User: A phenylalanine on a helix of my target lies against the starting minibinder. The target is a tetracyclin repressor-like C-terminal domain-containing protein from Actinomycetes.

Target sequence: MSHSGTSLEHNVTEEAVRTFKLTTIRVMENLGAAVARRYPKLTEREAFELVAVAAGLAGMLYPSANPPPVLVELYAKDPEVAAACIPFEPTLKRALAVFAAGLPAVR

Starting binder: MDFDDFSFFILVAIGALYLYLKKKNGDNISEKTRELDEAVEREMEIAEEILDDEELEEQIEAGKKALEALIDLID

Folding the sequences together gives this model.
């Protein structure tokens, strides 16, 4: 009994997404364990949460650091708008420092 | 694209960066790394089939920045 090419493609894609999400959680757990070893102020659970926040914030902030050409032209023409732009790396680092400091405090 | 799809792209970037750092530094983040390494490599192959080159590069760069920020924090 053989499957159609469409059935095989669907099963691979669906299985791939499921497996990828599970694998990424395992990677995040391993990164969290490494963080907790080097930063023992946090439990492993708290370190995992820090890794998750870092990934999420980077994903949300990255587009603002790489604006399309039309916004680049606007920033060049309007200093008030350019000054309101959120810098990617300093904002990410400050947020993670605040989050890491806050986790023990709300334990 | 909804939030789950966006998170999927970031998770691709973290997976790719994990394999890159492990290969380059030789760090053993987990004692069960062989099975994880094989699974992540398989998943990166699939992600390359699903995402175009620009989308994949953007997610890899975002993941690299996230990891750099974490390293700066814990150093």
């Amino acid at each position: 009994m053989s499957h159609s090419g469409t059935s095989l493609e669907h099963n691979v894609t669906e299985e791939a997404v499921r497996t990828f999400k599970l694998t990424t959680i395992r990677v995040m757990e391993n990164l969290g364990a490494a963080v907790a070893r080097r930063y023992p102020k946090l439990t492993e659970r708290e370190a995992f949460e820090l890794v998750a926040v870092a990934a999420g914030l980077a994903g949300m902030l990255y587009p603002s650091a790489n604006p399309p050409p039309v916004l680049v032209e606007l920033y060049a023409k309007d200093p008030e708008v350019a000054a309101a732009c959120i810098p990617f790396e300093p904002t990410l680092k400050r947020a993670l420092a605040v989050f890491a400091a806050g986790l023990p405090a709300v334990r | 694209m909804d939030f789950d799809d966006f998170s999927f792209f970031i998770l691709v970037a973290i997976g790719a960066l994990y394999l890159y750092l492990k290969k380059k530094n030789g760090d053993n983040i987990s004692e069960k790394t062989r099975e994880l390494d094989e699974a992540v490599e398989r998943e990166m192959e699939i992600a390359e089939e699903i995402l175009d080159d620009e989308e994949l590069e953007e997610q890899i760069e975002a993941g690299k920045k996230a990891l750099e920020a974490l390293i700066d924090l814990i150093d």

How do they meet?

Model: That residue is the target's Phe20, which the binder's first and second helices touch, along with nearby Val27. The third helix runs across target Tyr62, Ala54, Leu92 and Leu96. All structures here are models, and every verdict on binding is computed from them, not measured. Each round mutates the parent, the best binder so far.

User: What does p.Ser30Pro do? This loop serine has no stable contact with the target.

Model: The prediction is essentially unchanged, so the parent stays. Proline only brushes target Asn30, and stiffening this loop seems to offer little.

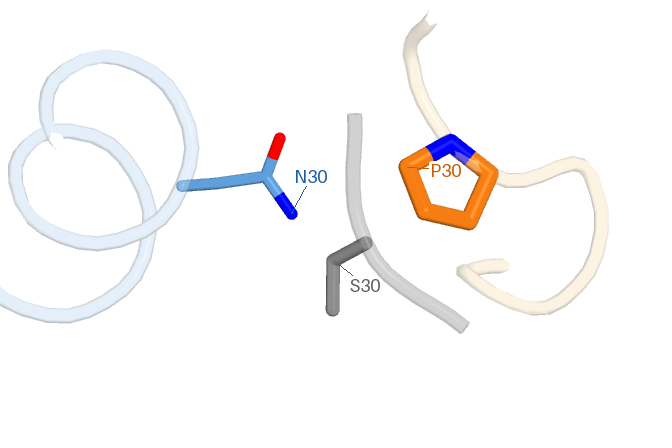
p.Ser30Pro near target Asn30, with the old binder laid onto the new pose, the old side chain gray, the new one orange and target residues blue. Throughout, dashed lines are the polar contacts of just the one model drawn; the discussion ignores those that don't recur across predictions.

User: And p.Leu36Phe with p.Lys65Asp? Leu36 rests on target Arg26 and Val27, while Lys65 meets target Phe88 and forms a salt bridge with Glu89.

Model: The pair underperforms in silico and is dropped. No reliable pose emerges. Aspartate would face Glu89 with a like charge, and phenylalanine may fit poorly, but this round cannot separate the two.

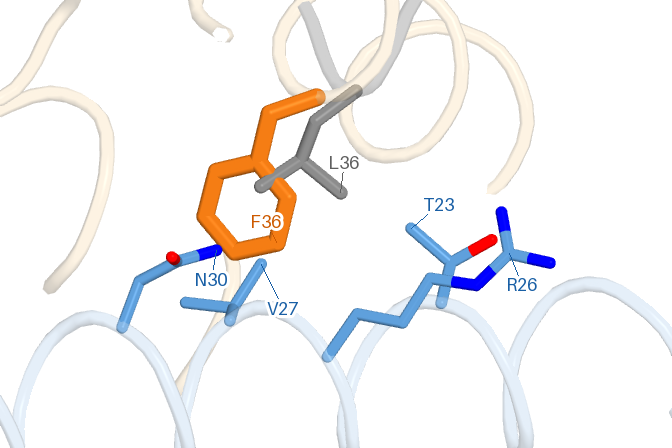
p.Leu36Phe by target Arg26 and Val27, with the variant laid onto the earlier design's pose.

User: What about p.Leu21Phe with p.Ile29Leu? Leu21 has no lasting contact, and loop residue Ile29 grazes target Leu31.

Model: This is a better predicted binder and becomes the parent. Phe21 still lacks a steady partner, Leu29 grazes target Ala34, and binder Glu43 gains target Thr23. These small shifts don't explain the gain or assign it to either mutation.

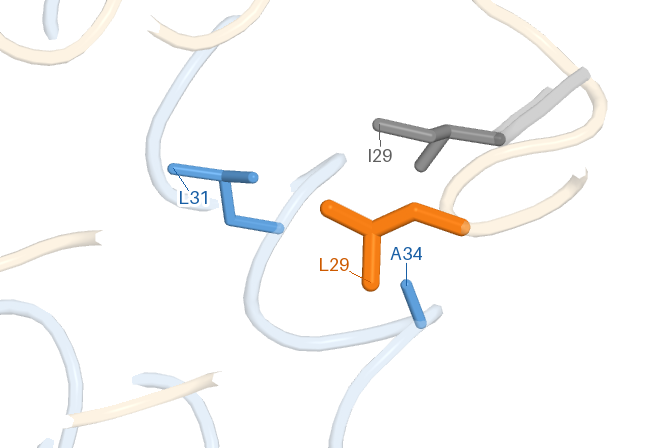
p.Ile29Leu near target Leu31 and Ala34, with the old binder laid onto the new pose.

User: In the third helix, Ala69 sits against target Leu92. How does p.Ala69Tyr fare?

Model: It comes out behind in the prediction and is not kept. The model cannot place it confidently. Alanine lets helices approach closely, and there is probably no room for a ring.

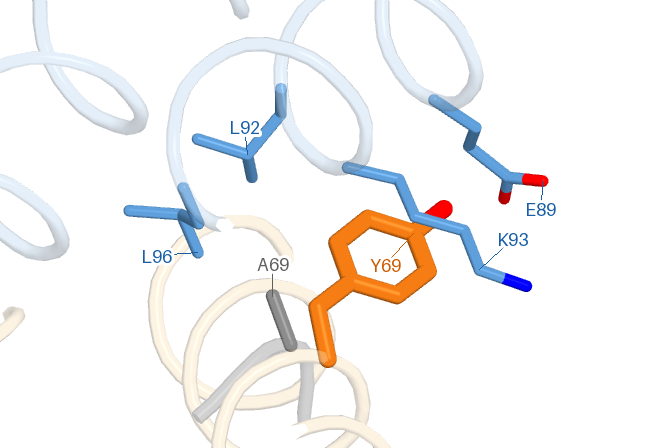
p.Ala69Tyr among target Glu89, Leu92, Lys93 and Leu96.

User: One turn along, Leu73 lies against target Leu50, Leu96 and Ala97. What happens with p.Leu73Phe?

Model: The result is a poorer predicted binder with an uncertain pose, so leucine stays. Both side chains are hydrophobic, which suggests that the rigid ring has the wrong shape for this patch.

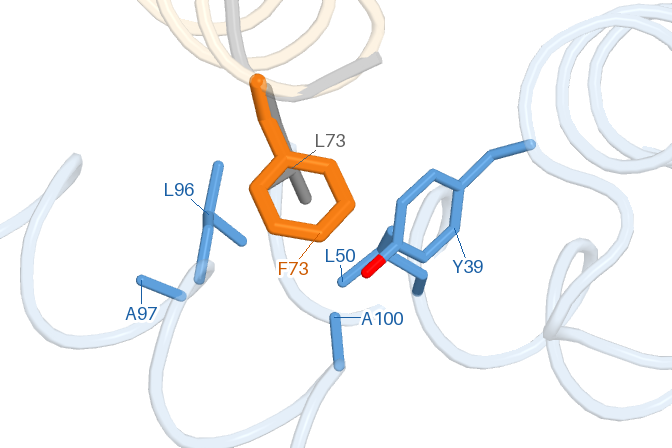
p.Leu73Phe among target Leu50, Leu96 and Ala97.

User: Take p.Tyr18Lys with p.Ile50Thr. Tyr18 now leans on target Leu31, and Ile50 just reaches target Phe20.

Model: Together they underperform in silico and are discarded. No dependable pose is found. Both put more polar groups beside nonpolar target residues, so either could be responsible.

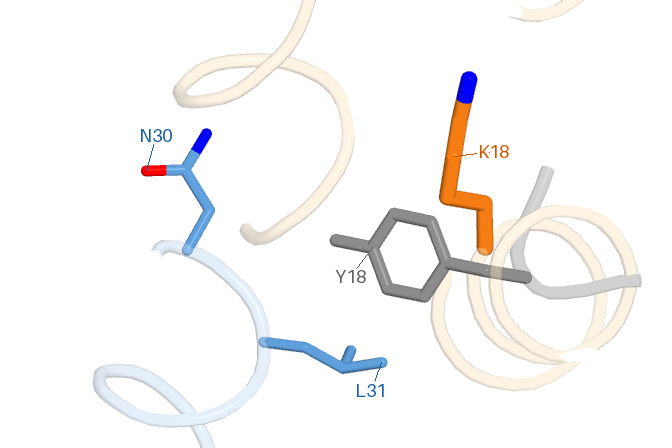
p.Tyr18Lys beside target Asn30 and Leu31.

User: What if Leu73, on target Leu50, Leu96 and Ala97, changes through p.Leu73Met?

Model: It comes out level, and the parent stays. Methionine keeps Leu50 and Leu96 and trades Ala97 for Ala100, while binder Phe21 picks up target Ala34. A flexible chain can apparently adapt where a ring cannot.

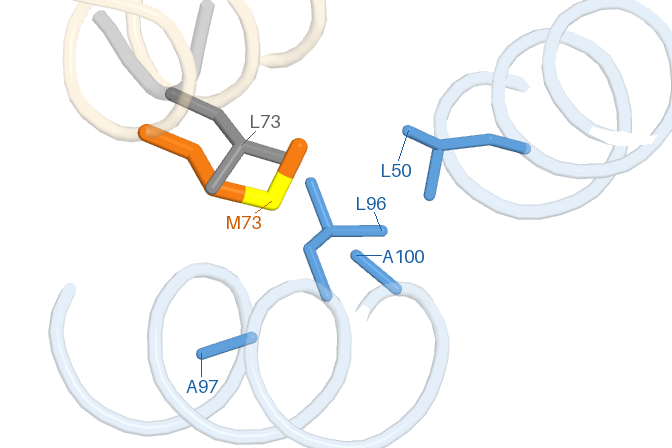
p.Leu73Met with target Leu50, Leu96, Ala97 and Ala100.

User: And p.Tyr18Phe, where the tyrosine contacts target Leu31?

Model: Predicted binding hardly moves, so tyrosine is retained. Phenylalanine covers target Val27 and Leu31. Binder Leu11 gains target Lys21 and a backbone hydrogen bond to Thr24, and binder Ile46 reaches target Ala16, without net benefit. The hydroxyl looks dispensable.

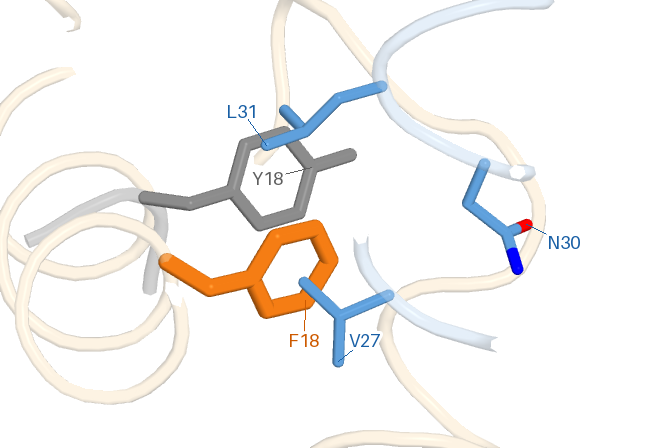
p.Tyr18Phe by target Val27, Asn30 and Leu31.

User: Loop residue Lys32 holds no steady contact. What does p.Lys32Ala do?

Model: It ranks about even with the parent and is not adopted. Alanine skims target Asn30. The lysine's charge seems to contribute little.

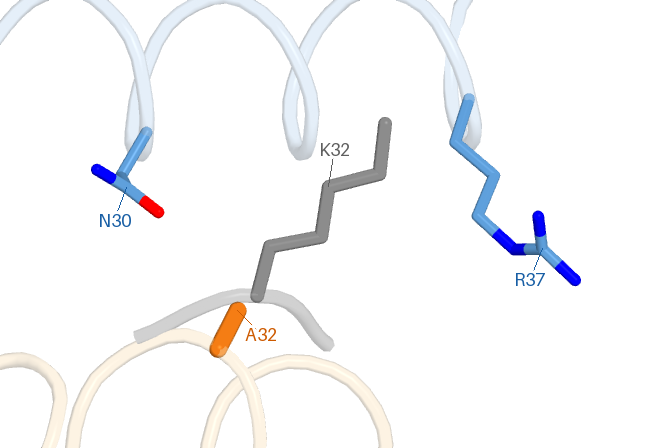
p.Lys32Ala near target Asn30 and Arg37.

User: In the first helix, Leu11 rests on target Thr24 and Ala55. How does p.Leu11Asp compare?

Model: It outperforms the parent in silico by a wide margin and replaces it. Aspartate stays against Thr24 and forms a salt bridge with target Lys21, which also gains a hydrogen bond from binder Ser7. Binder Ala62 loses target Tyr62. The likely reason for the gain is that a short acidic side chain complements the lysine's charge, as leucine cannot.

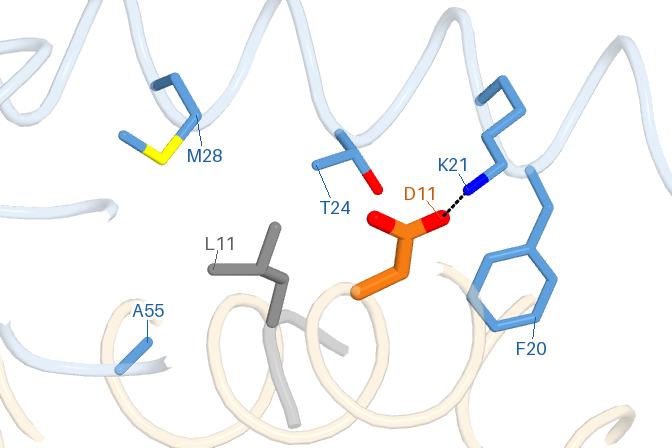
p.Leu11Asp with target Phe20, Lys21 and Thr24.

User: What about p.Leu36Phe alone? Leu36 now spans target Arg26, Val27 and Asn30.

Model: It falls far behind in the prediction and is rejected. Phenylalanine keeps only Arg26. Binder Ile46 and Ala47 gain target Ala16 and Phe20, but binder Tyr18 loses target Leu31 and binder Leu70 loses target Leu96. The ring may shift the whole binder. It could also account for the earlier loss alongside p.Lys65Asp, so that mutation's own effect remains unknown.

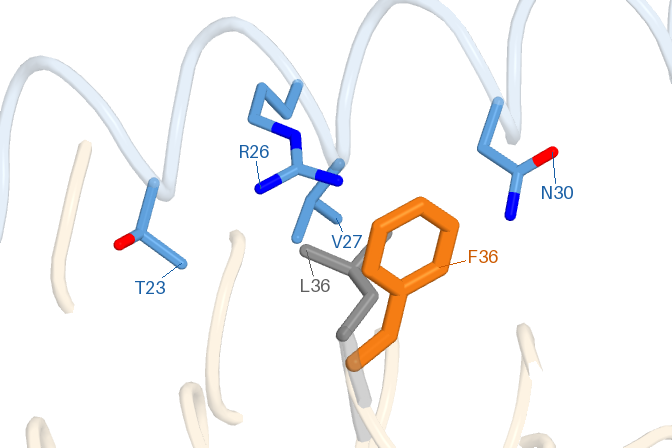
p.Leu36Phe beside target Arg26, Val27 and Asn30.

User: And p.Leu36Thr, replacing the same leucine on target Arg26, Val27 and Asn30?

Model: Threonine makes a poorer predicted binder, so leucine remains. Again only Arg26 is contacted. Since a larger and a smaller residue both lose Val27 and Asn30, leucine's particular reach and shape probably matter.

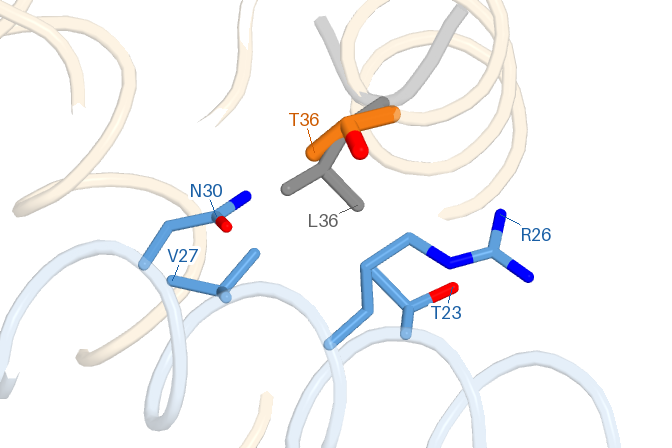
p.Leu36Thr beside target Arg26, Val27 and Asn30.

User: Consider p.Ala13Val with p.Leu17Ile. Ala13 scarcely meets target Ala55, and Leu17 lies on target Leu31.

Model: The pair comes out ahead in the prediction and is carried forward. Val13 settles against Ala55, Ile17 touches both Leu31 and Ala55, and binder Ala62 regains target Tyr62. The branched side chains plausibly fill the space around the small alanine, though neither can be credited alone.

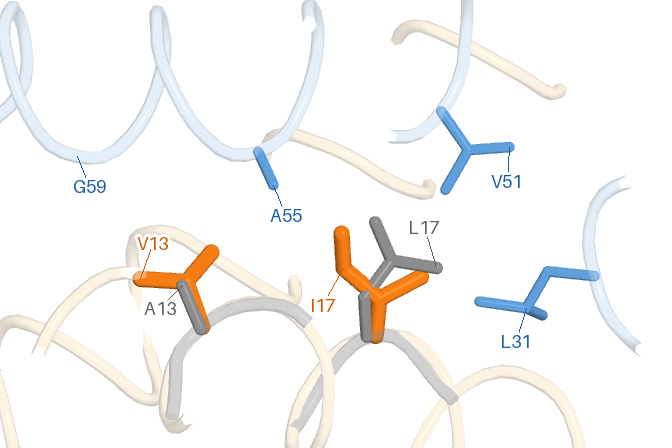
p.Leu17Ile and p.Ala13Val near target Leu31 and Ala55.

User: With Ile17 touching target Leu31 and Ala55, what does p.Ile17Val do?

Model: It underperforms in silico, and isoleucine is kept. Valine holds Leu31 but misses Ala55, as the original leucine did. Reaching both seems to require isoleucine's length and branching together.

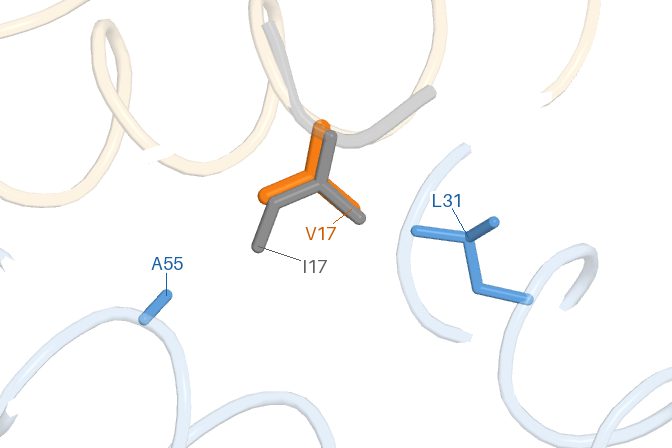
p.Ile17Val with target Leu31 and Ala55.

User: How about p.Ser30Pro with p.Glu43Ala? Ser30 has no firm contact, and Glu43 lies along target Phe20.

Model: This variant is a poorer predicted binder and is set aside. Pro30 meets target Asn30, and Ala43 still touches Phe20. Binder Ala47 gains Phe20 while Ile46 loses it, and binder Asn28 makes a backbone hydrogen bond to target Arg37. Proline alone was neutral in an earlier parent, so losing the glutamate is the likelier cause, though unproven.

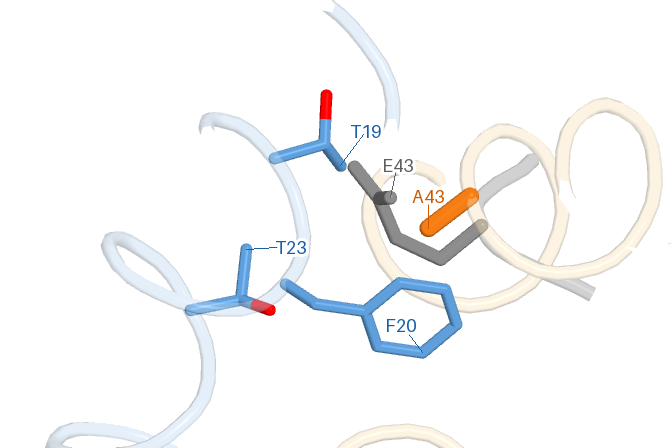
p.Glu43Ala near target Thr19, Phe20 and Thr23.

User: What of p.Lys64Ala with p.Ala66Leu? Lys64 lacks a steady partner, and Ala66 sits on target Ala54.

Model: They come out far behind in the prediction and are dropped. There is no trustworthy pose. Facing alanines leave little space, so crowding by leucine is plausible, but a role for the lost lysine cannot be excluded.

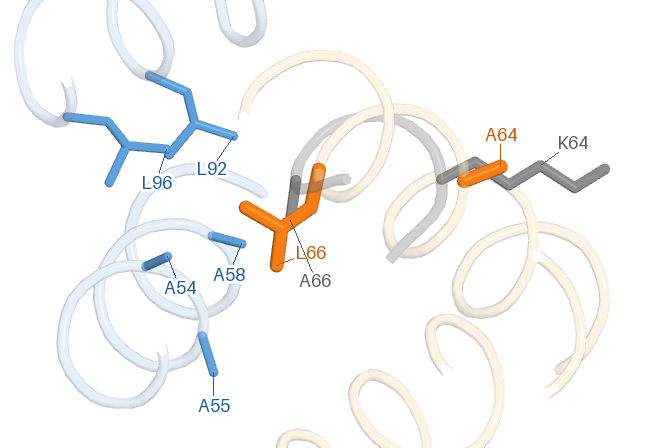
p.Ala66Leu and p.Lys64Ala, with target Ala54, Ala58 and Leu92.

User: And p.Glu43Leu with p.Glu58Met? These glutamates rest on target Phe20 and Tyr62, respectively.

Model: The combination underperforms in silico, leaving the parent in place. Leu43 touches Phe20 and target Thr23, while Met58 only grazes Tyr62. Weaker packing there, or the loss of charges suited to a solvent-exposed edge, might explain it. The mutations' effects cannot be separated.

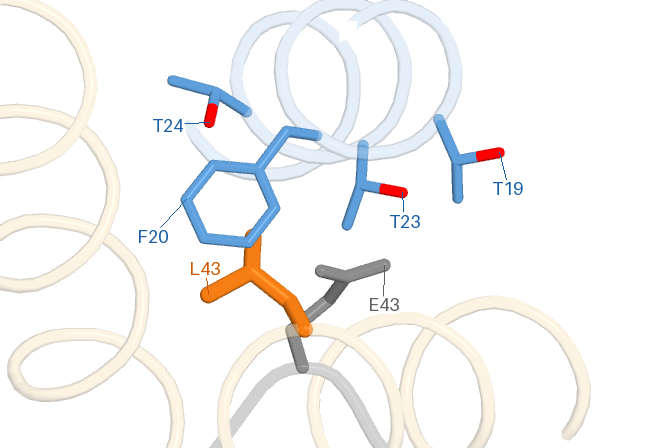
p.Glu43Leu by target Phe20 and Thr23.

User: Ile14 nestles among target Thr24, Val27, Met28 and Ala55. How does p.Ile14Val fare?

Model: The prediction is much the same, so isoleucine stays. Valine gives up Ala55 but keeps the rest, and binder Phe21 loses target Ala34. Those remaining contacts appear sufficient, perhaps because binder Val13 and Ile17 already cover Ala55.

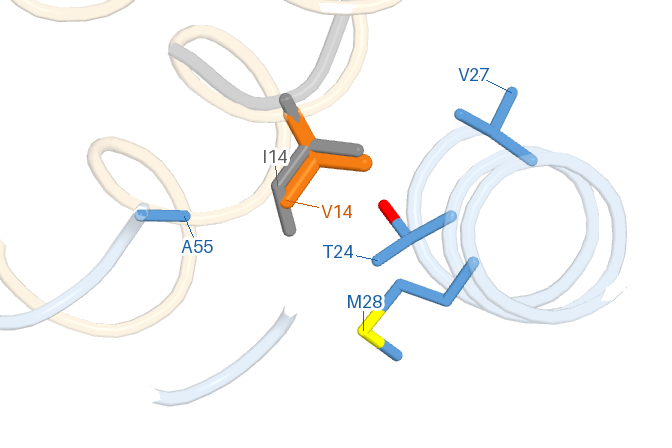
p.Ile14Val among target Thr24, Val27, Met28 and Ala55.

User: Its neighbour Gly15 has no stable contact. What does p.Gly15Leu do?

Model: It is a better predicted binder and becomes the parent. Leucine reaches target Phe20 and Val27, and binder Glu43 gains target Thr19. Binder Asp11 loses a hydrogen bond to target Thr24, and binder Ile46 leaves Phe20. Leucine probably fills an empty nonpolar space, and it also favors a helix more than glycine does.

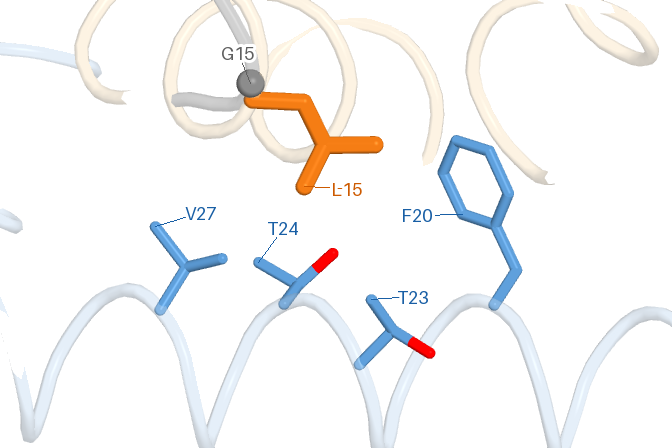
p.Gly15Leu with target Phe20, Thr23, Thr24 and Val27.

User: Which design is best overall?

Model: The one carrying p.Leu11Asp, p.Ala13Val, p.Gly15Leu, p.Leu17Ile, p.Leu21Phe and p.Ile29Leu. It far outperforms the start in silico, with a confidently modelled interface.

Final binder: MDFDDFSFFIDVVILAIYLYFKKKNGDNLSEKTRELDEAVEREMEIAEEILDDEELEEQIEAGKKALEALIDLID

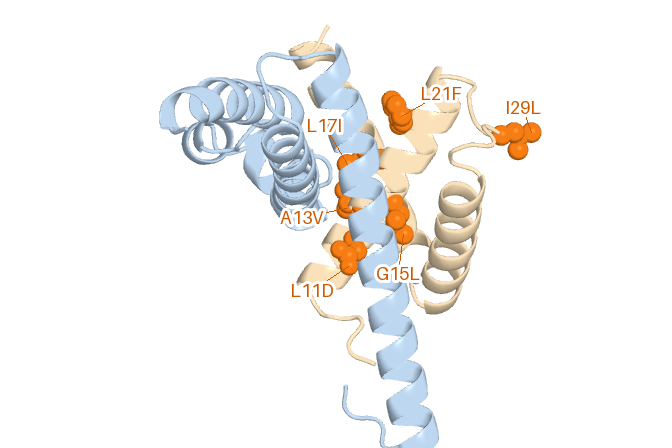
The final complex, with the target pale blue, the binder pale orange and side chains that differ from the start as orange spheres.

User: So what does this target want from a binder?

Model: The predictions favor a first helix that combines a charge pair with close hydrophobic packing. Binder Asp11, supported by Ser7, answers target Lys21. Leu15 covers target Phe20 and Val27, while Val13, Ile14 and Ile17 surround target Ala55, with Ile17 also on Leu31. Position 14 tolerates valine, and position 18 takes tyrosine or phenylalanine against target Leu31.

In the second helix, they favor Leu36 across target Arg26, Val27 and Asn30 and, less certainly, Glu43 beside target Phe20. In the third, they favor small Ala69 against target Leu92, probably Ala66 against target Ala54, and leucine or methionine at 73 against target Leu96. The model also keeps binder Leu70 on that hydrophobic patch, and salt bridges from binder Lys65 to target Glu89 and binder Asp75 to target Arg38, although none of these is tested alone.

The predictions argue against aromatic rings at binder positions 36, 69 and 73, against shorter side chains at 17 and 36, and probably against bulk at 66.